The target is a translation elongation factor EFTu-like domain-containing protein from Virgisporangium.

Target sequence: MRGDHAAIVVGVGLFKRRSQELFSIPEPAAPQSAGFRLVVSDVFVIAQRGTVVTGTVEAGVLAMGARVTIERAGRPPLTAEVAAIEMVRRTVRSAAAGDSIGLLFKGLARGEVTAGDVVRT

Starting nanobody, numbered sequentially along the chain: QVQLQESGGGLVQAGGSLRLSCAASGSISNKYSVGWYRQAPGKLRELVAAIPGRDITLYADSVKGRFTISRDNAKNTVYLQMNSLKAEDTAVYYCNARRYSRGELLEYWGQGTQVTVSS

The predicted pose of the binder on its target:
Amino acid sequence: MRGDHAAIVVGVGLFKRRSQELFSIPEPAAPQSAGFRLVVSDVFVIAQRGTVVTGTVEAGVLAMGARVTIERAGRPPLTAEVAAIEMVRRTVRSAAAGDSIGLLFKGLARGEVTAGDVVRT
Amino acid sequence: QVQLQESGGGLVQAGGSLRLSCAASGSISNKYSVGWYRQAPGKLRELVAAIPGRDITLYADSVKGRFTISRDNAKNTVYLQMNSLKAEDTAVYYCNARRYSRGELLEYWGQGTQVTVSS
Repeated sequence: MRGDHAAIVVGVGLFKRRSQELFSIPEPAAPQSAGFRLVVSDVFVIAQRGTVVTGTVEAGVLAMGARVTIERAGRPPLTAEVAAIEMVRRTVRSAAAGDSIGLLFKGLARGEVTAGDVVRT
Repeated sequence: QVQLQESGGGLVQAGGSLRLSCAASGSISNKYSVGWYRQAPGKLRELVAAIPGRDITLYADSVKGRFTISRDNAKNTVYLQMNSLKAEDTAVYYCNARRYSRGELLEYWGQGTQVTVSS
């Protein structure tokens, strides 16, 4: 911690980041009146990162870390965990109806999800 | 139905910049996901950057911070600004546009433009 300041405390974003992280962990307490629903518009595989599924949220609220069901025409549904939620140039902790988002999944193989599939809770 | 033509490729020194353009023969509105992919010899084609729909941008980790994708819907053109180029960016770069509508996936590819980064 030699980000010495002239005084006692450093600097910096480090301790604030730790505090923020403890207090800003999201809770999946959002109302579940309609449940989450998103029709997949496109799917992108990003090397070494995972699969991003995009669409506009039709109903409900989804938090990072939630497990979802992906309905697939002609194939059994999948269950997967949302590793991140992407919006315009930023990662968010939750998404709600009307949002255009990308959902990152780390465990989906190429071809397991296609446009038209439905992500729901 | 839509034809995509890439331009702006060429030979460039490491550390340099190039801007790729992808002109579309028809409207590629915000209902299209647009993107750039690349393929180096002996490797699989990989995503470089995409604009799914309207507002989201996605980048491969290997190019994040160096490349910027954009589109100009009035000109039906998609751009890739490539800065701080490295030898590993050498590849054929392909433009892609995709749209899911009424149960149908429409997908279009350009023929590619070569980018070569020399040391």

All structures here are computed, and every verdict on binding comes from a prediction rather than a measurement.

Q: Is the nanobody's L105T variant predicted to outperform the starting design at binding?

A: Yes, and it becomes the incumbent. In CDR3, L105 has no stable contact, while the smaller, polar threonine just grazes target A115. Binder D55 also gains a backbone-to-backbone hydrogen bond with target V88, so the benefit may be indirect.

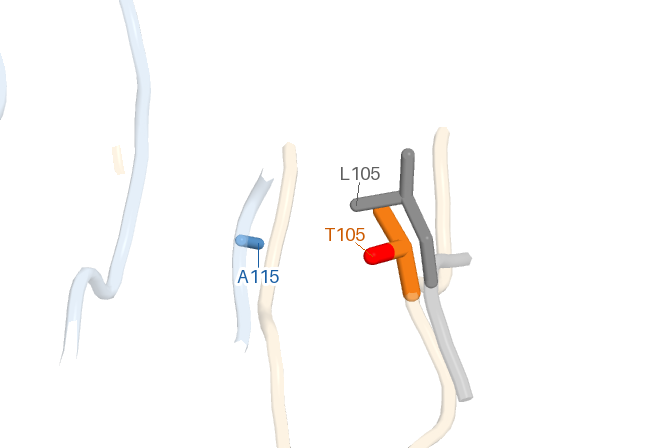
L105T beside target A115, with the old side chain gray, the new one orange and target residues blue. The close-ups each come from a single predicted structure, whose polar contacts are dashed; only those that persist from model to model count as bonds in the text.

Q: Y100F: good idea or bad idea for predicted binding?

A: Neither, really, and Y100 stays. Both rings rest against target A115 and G116, though phenylalanine loses the contact with target S41. The hydroxyl of this CDR3 tyrosine seems dispensable.

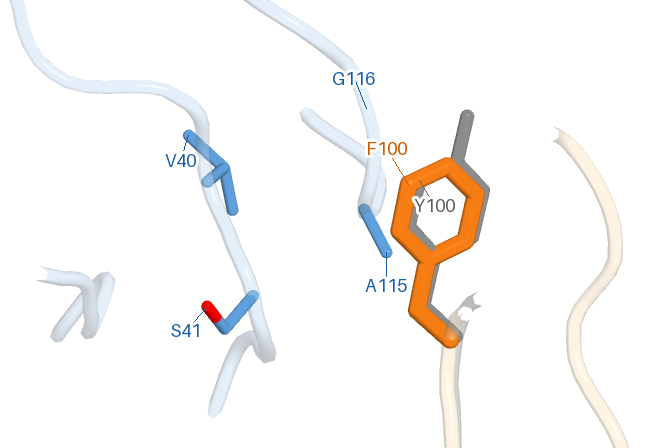
Y100F near target S41, A115 and G116, with the old binder laid onto the new pose.

Q: True or false: P52Y with E104S would outperform the incumbent in predicted binding.

A: True, and both mutations carry forward. In CDR2, tyrosine keeps proline's contacts with target F44 and T54, reaches I101 and G102, and hydrogen-bonds to the G102 backbone. CDR3 position 104 has no stable contact either way. Tyrosine's reach is the likelier cause, though this step cannot separate the two.

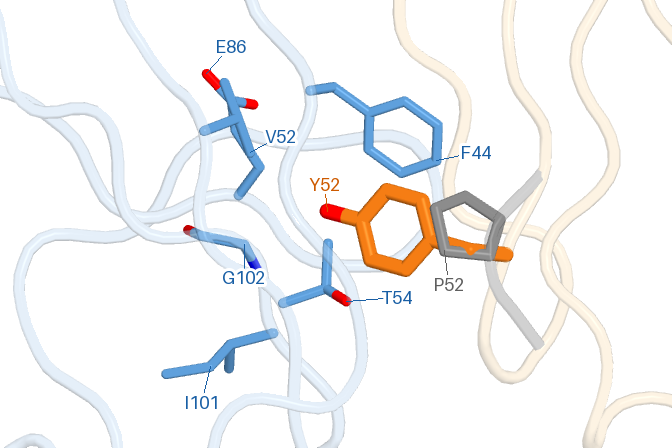
P52Y among target F44, T54, I101 and G102.

Q: Is the I56F, Y59M variant predicted to outperform the incumbent?

A: No, it falls far short. In CDR2, phenylalanine gives up isoleucine's contacts with target V88 and S100 for T54 and G102, while binder Y52 loses target F44 and G102. The rigid ring may crowd its neighbor. Position 59 only brushes target I46 and R49 with either side chain.

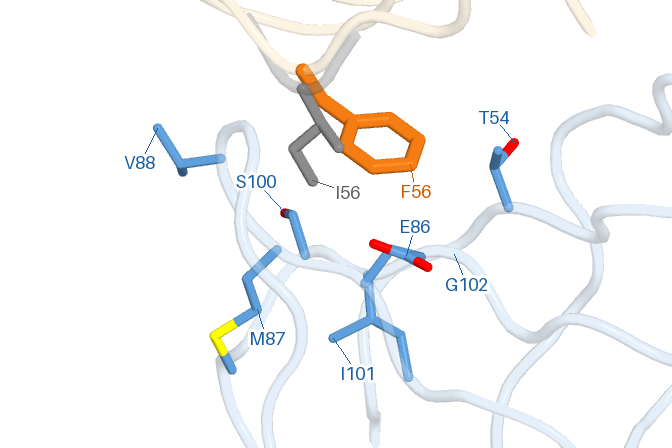
I56F among target T54, E86, M87, V88, I101 and G102.

Q: I56M: good idea or bad idea for predicted binding?

A: Good idea: modelled affinity rises, and this is the new incumbent. Methionine keeps target M87, V88 and I101 but releases E86 and S100, and binder framework residue D61 gains a salt bridge with target R49. A flexible chain may settle more easily beside Y52.

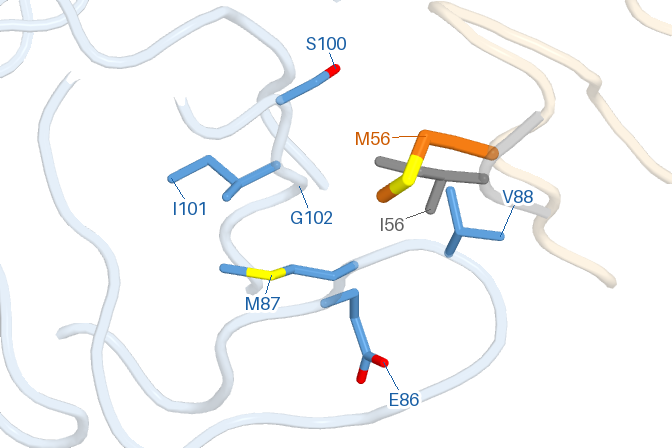
I56M near target E86, M87, V88, S100 and I101.

Q: True or false: G53D with Y59T would outperform the incumbent in predicted binding.

A: False, they tie, and neither mutation is kept. In CDR2, aspartate hydrogen-bonds to target S100, which glycine only skims, while threonine loses tyrosine's faint contact with target I46 and R49. The new bond may merely replace one to water.

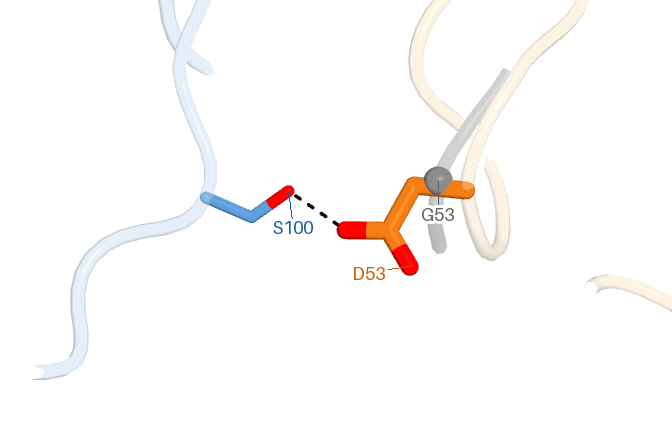
G53D beside target S100.

Q: Is the S33L, R54K variant predicted to outperform the incumbent?

A: No, it does far worse, and no reliable pose emerges. In the incumbent, CDR1's S33 hydrogen-bonds to target D42 and sits against F44, while CDR2's R54 hardly reaches target V88. Leucine is bulkier and cannot make that bond, so it is the likelier culprit.

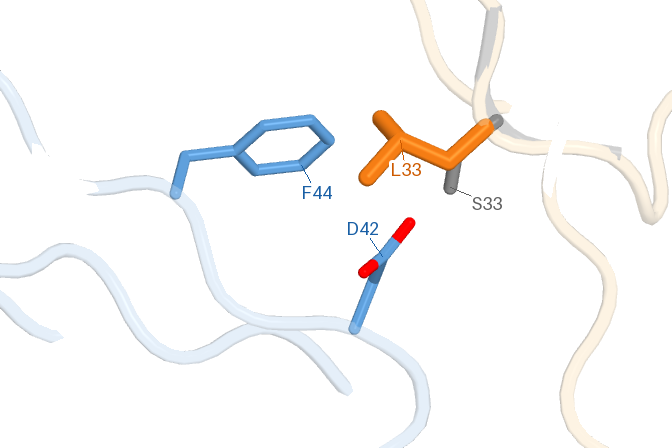
S33L near target D42 and F44, with the variant laid onto the earlier design's pose.

Q: S33I with R98N: good idea or bad idea for predicted binding?

A: Bad idea; computed binding drops sharply. Target D42 loses both its hydrogen bond from S33 and its salt bridge from CDR3's R98. The pose shifts: I33 lies against target F44 and I46, and N98 bonds to the target backbone at V45 instead of V43. Binder L47, A50 and L58 all leave F44. A new salt bridge from binder K31 to D42 apparently cannot compensate.

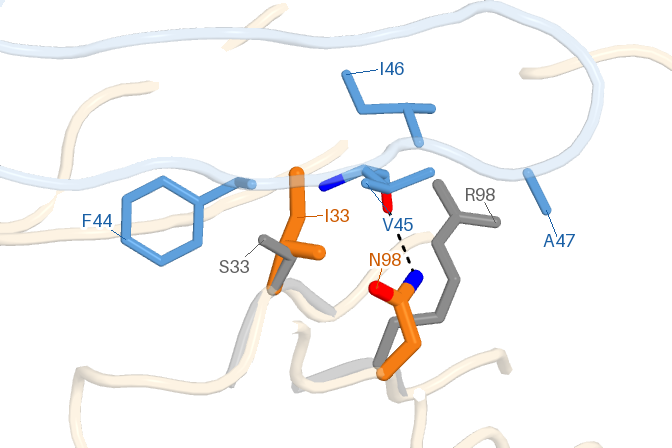
S33I and R98N near target F44, V45, I46 and A47, with the old binder laid onto the new pose.

Q: True or false: Y52D would outperform the incumbent in predicted binding.

A: False, it underperforms. Tyrosine lies against target F44 and T54, whereas aspartate only grazes T54. A charge is probably costly beside this largely nonpolar patch.

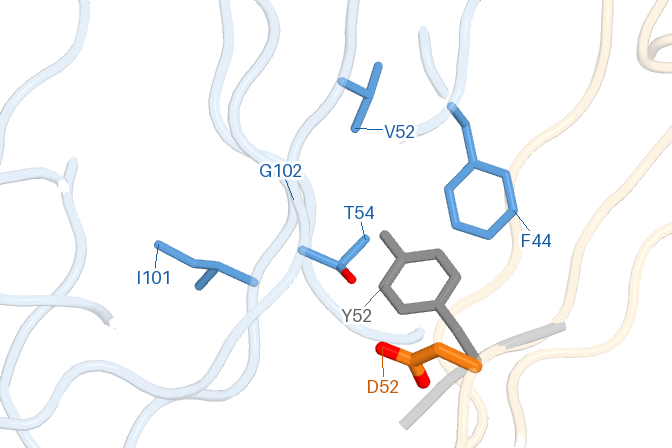
Y52D near target F44, V52 and T54.

Q: Is the Y52F, L58E variant predicted to outperform the incumbent?

A: No, it does worse. Phenylalanine preserves the contacts with target F44 and T54, so suspicion falls on CDR2 position 58. Glutamate loses leucine's contact with F44 and approaches the like-charged target E86. It forms a salt bridge with target R49, but binder D61 loses its own.

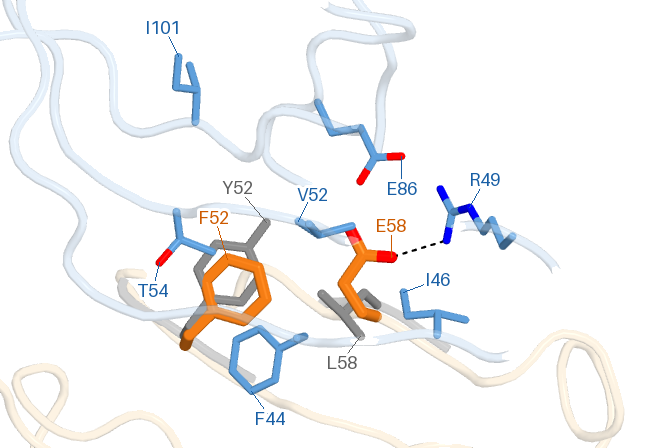
L58E and Y52F among target F44, R49, V52, T54 and E86.

Q: M56I with L58F: good idea or bad idea for predicted binding?

A: Bad idea; expected affinity falls. Isoleucine regains target E86 and S100, but F58 leaves target F44 and I46 for T54, E86 and G102. Binder Y52 also loses F44. Reversing the helpful I56M and uncovering F44 could both contribute.

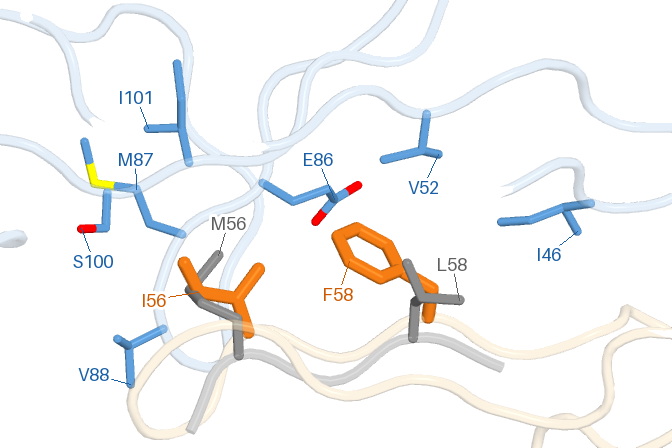
M56I and L58F near target I46, V52, E86, M87 and I101.

Q: True or false: M56F with Y59W would outperform the incumbent in predicted binding.

A: False, it trails by a wide margin. Phenylalanine again trades target V88 for contacts including T54 and G102, and binder Y52 again loses target F44. Tryptophan reaches target L14. Two heavy losses now share F56, which implicates the ring, though it is never tested alone.

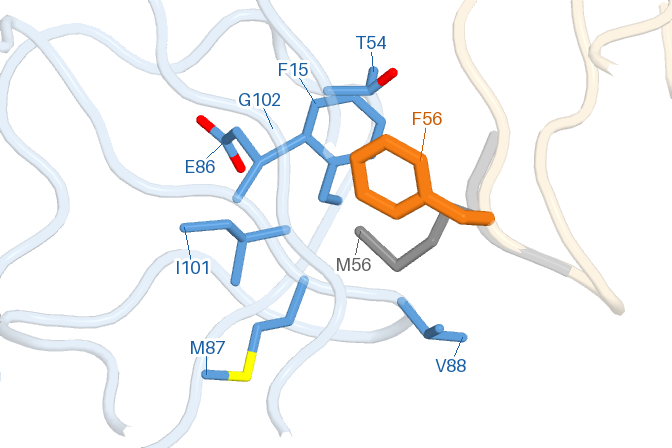
M56F among target T54, E86, M87, V88, I101 and G102.

Q: Is the T105I variant predicted to outperform the incumbent?

A: No, they perform alike, so threonine stays. Isoleucine turns a glancing contact with target A115 into real packing, but extra nonpolar contact here seems to buy little.

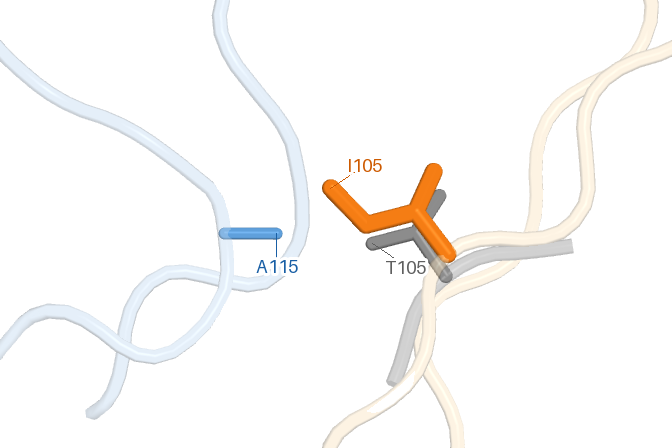
T105I beside target A115.

Q: G53P with D55F: good idea or bad idea for predicted binding?

A: Neither; it holds steady, and the incumbent stands. G53 and D55 only skim target S100 and V88, respectively, and their replacements make no lasting contact. These CDR2 positions appear tolerant.

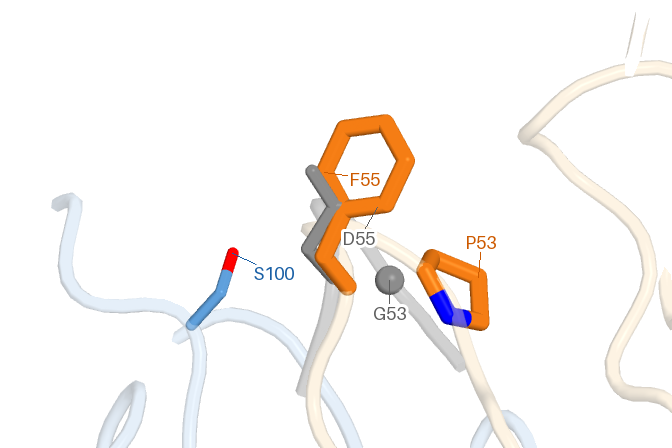
G53P and D55F near target S100.

Q: True or false: Y52T with M56I would outperform the incumbent in predicted binding.

A: True, and both mutations are kept. Threonine retains only target T54 and isoleucine only target I101, while binder R54 now rests against target S100. These sparser contacts do not explain the gain. Since methionine beats isoleucine beside Y52, the best choice at 56 may depend on the size of residue 52.

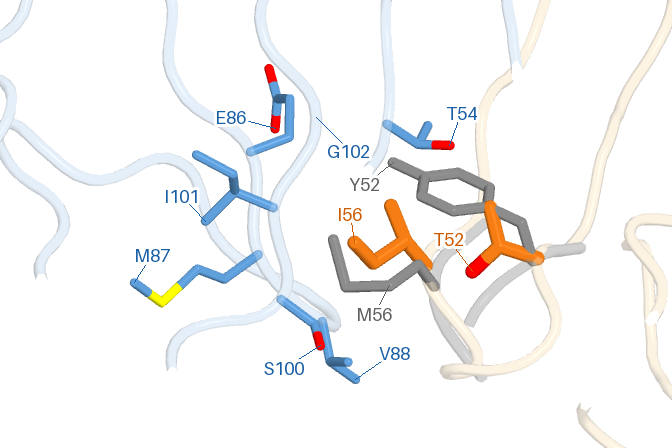
M56I and Y52T near target T54, M87, V88, S100 and I101.

Q: Is the R54G, T105L variant predicted to outperform the incumbent?

A: No, it underperforms. Glycine gives up arginine's packing against target S100 and may loosen CDR2, although binder I56 gains target E86 and V88. Leucine, like threonine, just grazes target A115, but it undoes the helpful first step. Either mutation could be responsible.

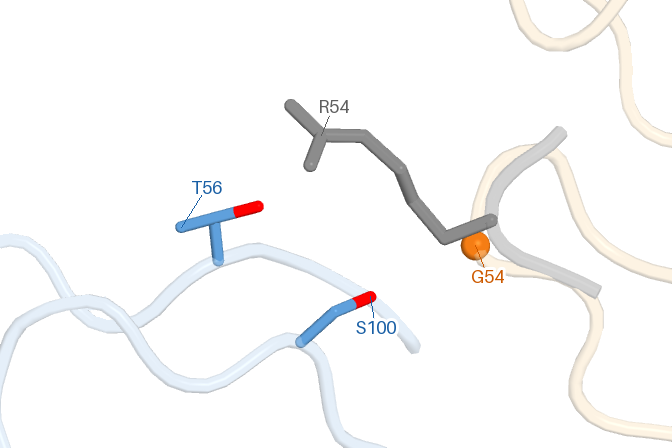
R54G near target T56 and S100.

The best design is therefore the incumbent from step 15, which carries P52T, E104S and L105T. It is predicted to bind far better than the start, with a confidently modelled interface.

Final sequence: QVQLQESGGGLVQAGGSLRLSCAASGSISNKYSVGWYRQAPGKLRELVAAITGRDITLYADSVKGRFTISRDNAKNTVYLQMNSLKAEDTAVYYCNARRYSRGSTLEYWGQGTQVTVSS

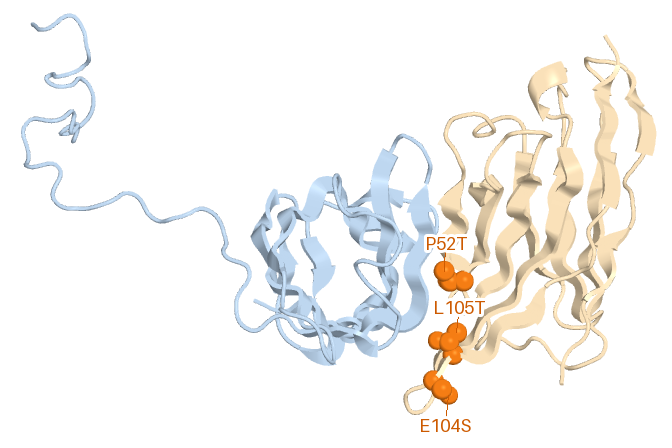
The final complex, with the target pale blue, the binder pale orange and side chains that differ from the start as orange spheres.

The predictions favor a binder that holds target D42 with a small hydrogen-bonding residue at 33 and an arginine at 98, which also bonds to the target's V43 backbone. Target F44 suits a nonpolar cover from binder L47, A50 and L58. Around that core, the favored design sets T52 against target T54, I56 against target I101 and R54 against target S100. An aromatic ring at 100 covers target A115 and G116, and binder D61 pairs with target R49.

Position 52 accepts uncharged side chains of quite different sizes, and 56 favors isoleucine or methionine, apparently depending on that neighbor. At 105, threonine and isoleucine fare alike, and threonine beats leucine. The predictions disfavor aspartate at 52 and, on evidence from paired mutations only, bulky nonpolar residues at 33, loss of R98, phenylalanine at 56, and glutamate or phenylalanine at 58.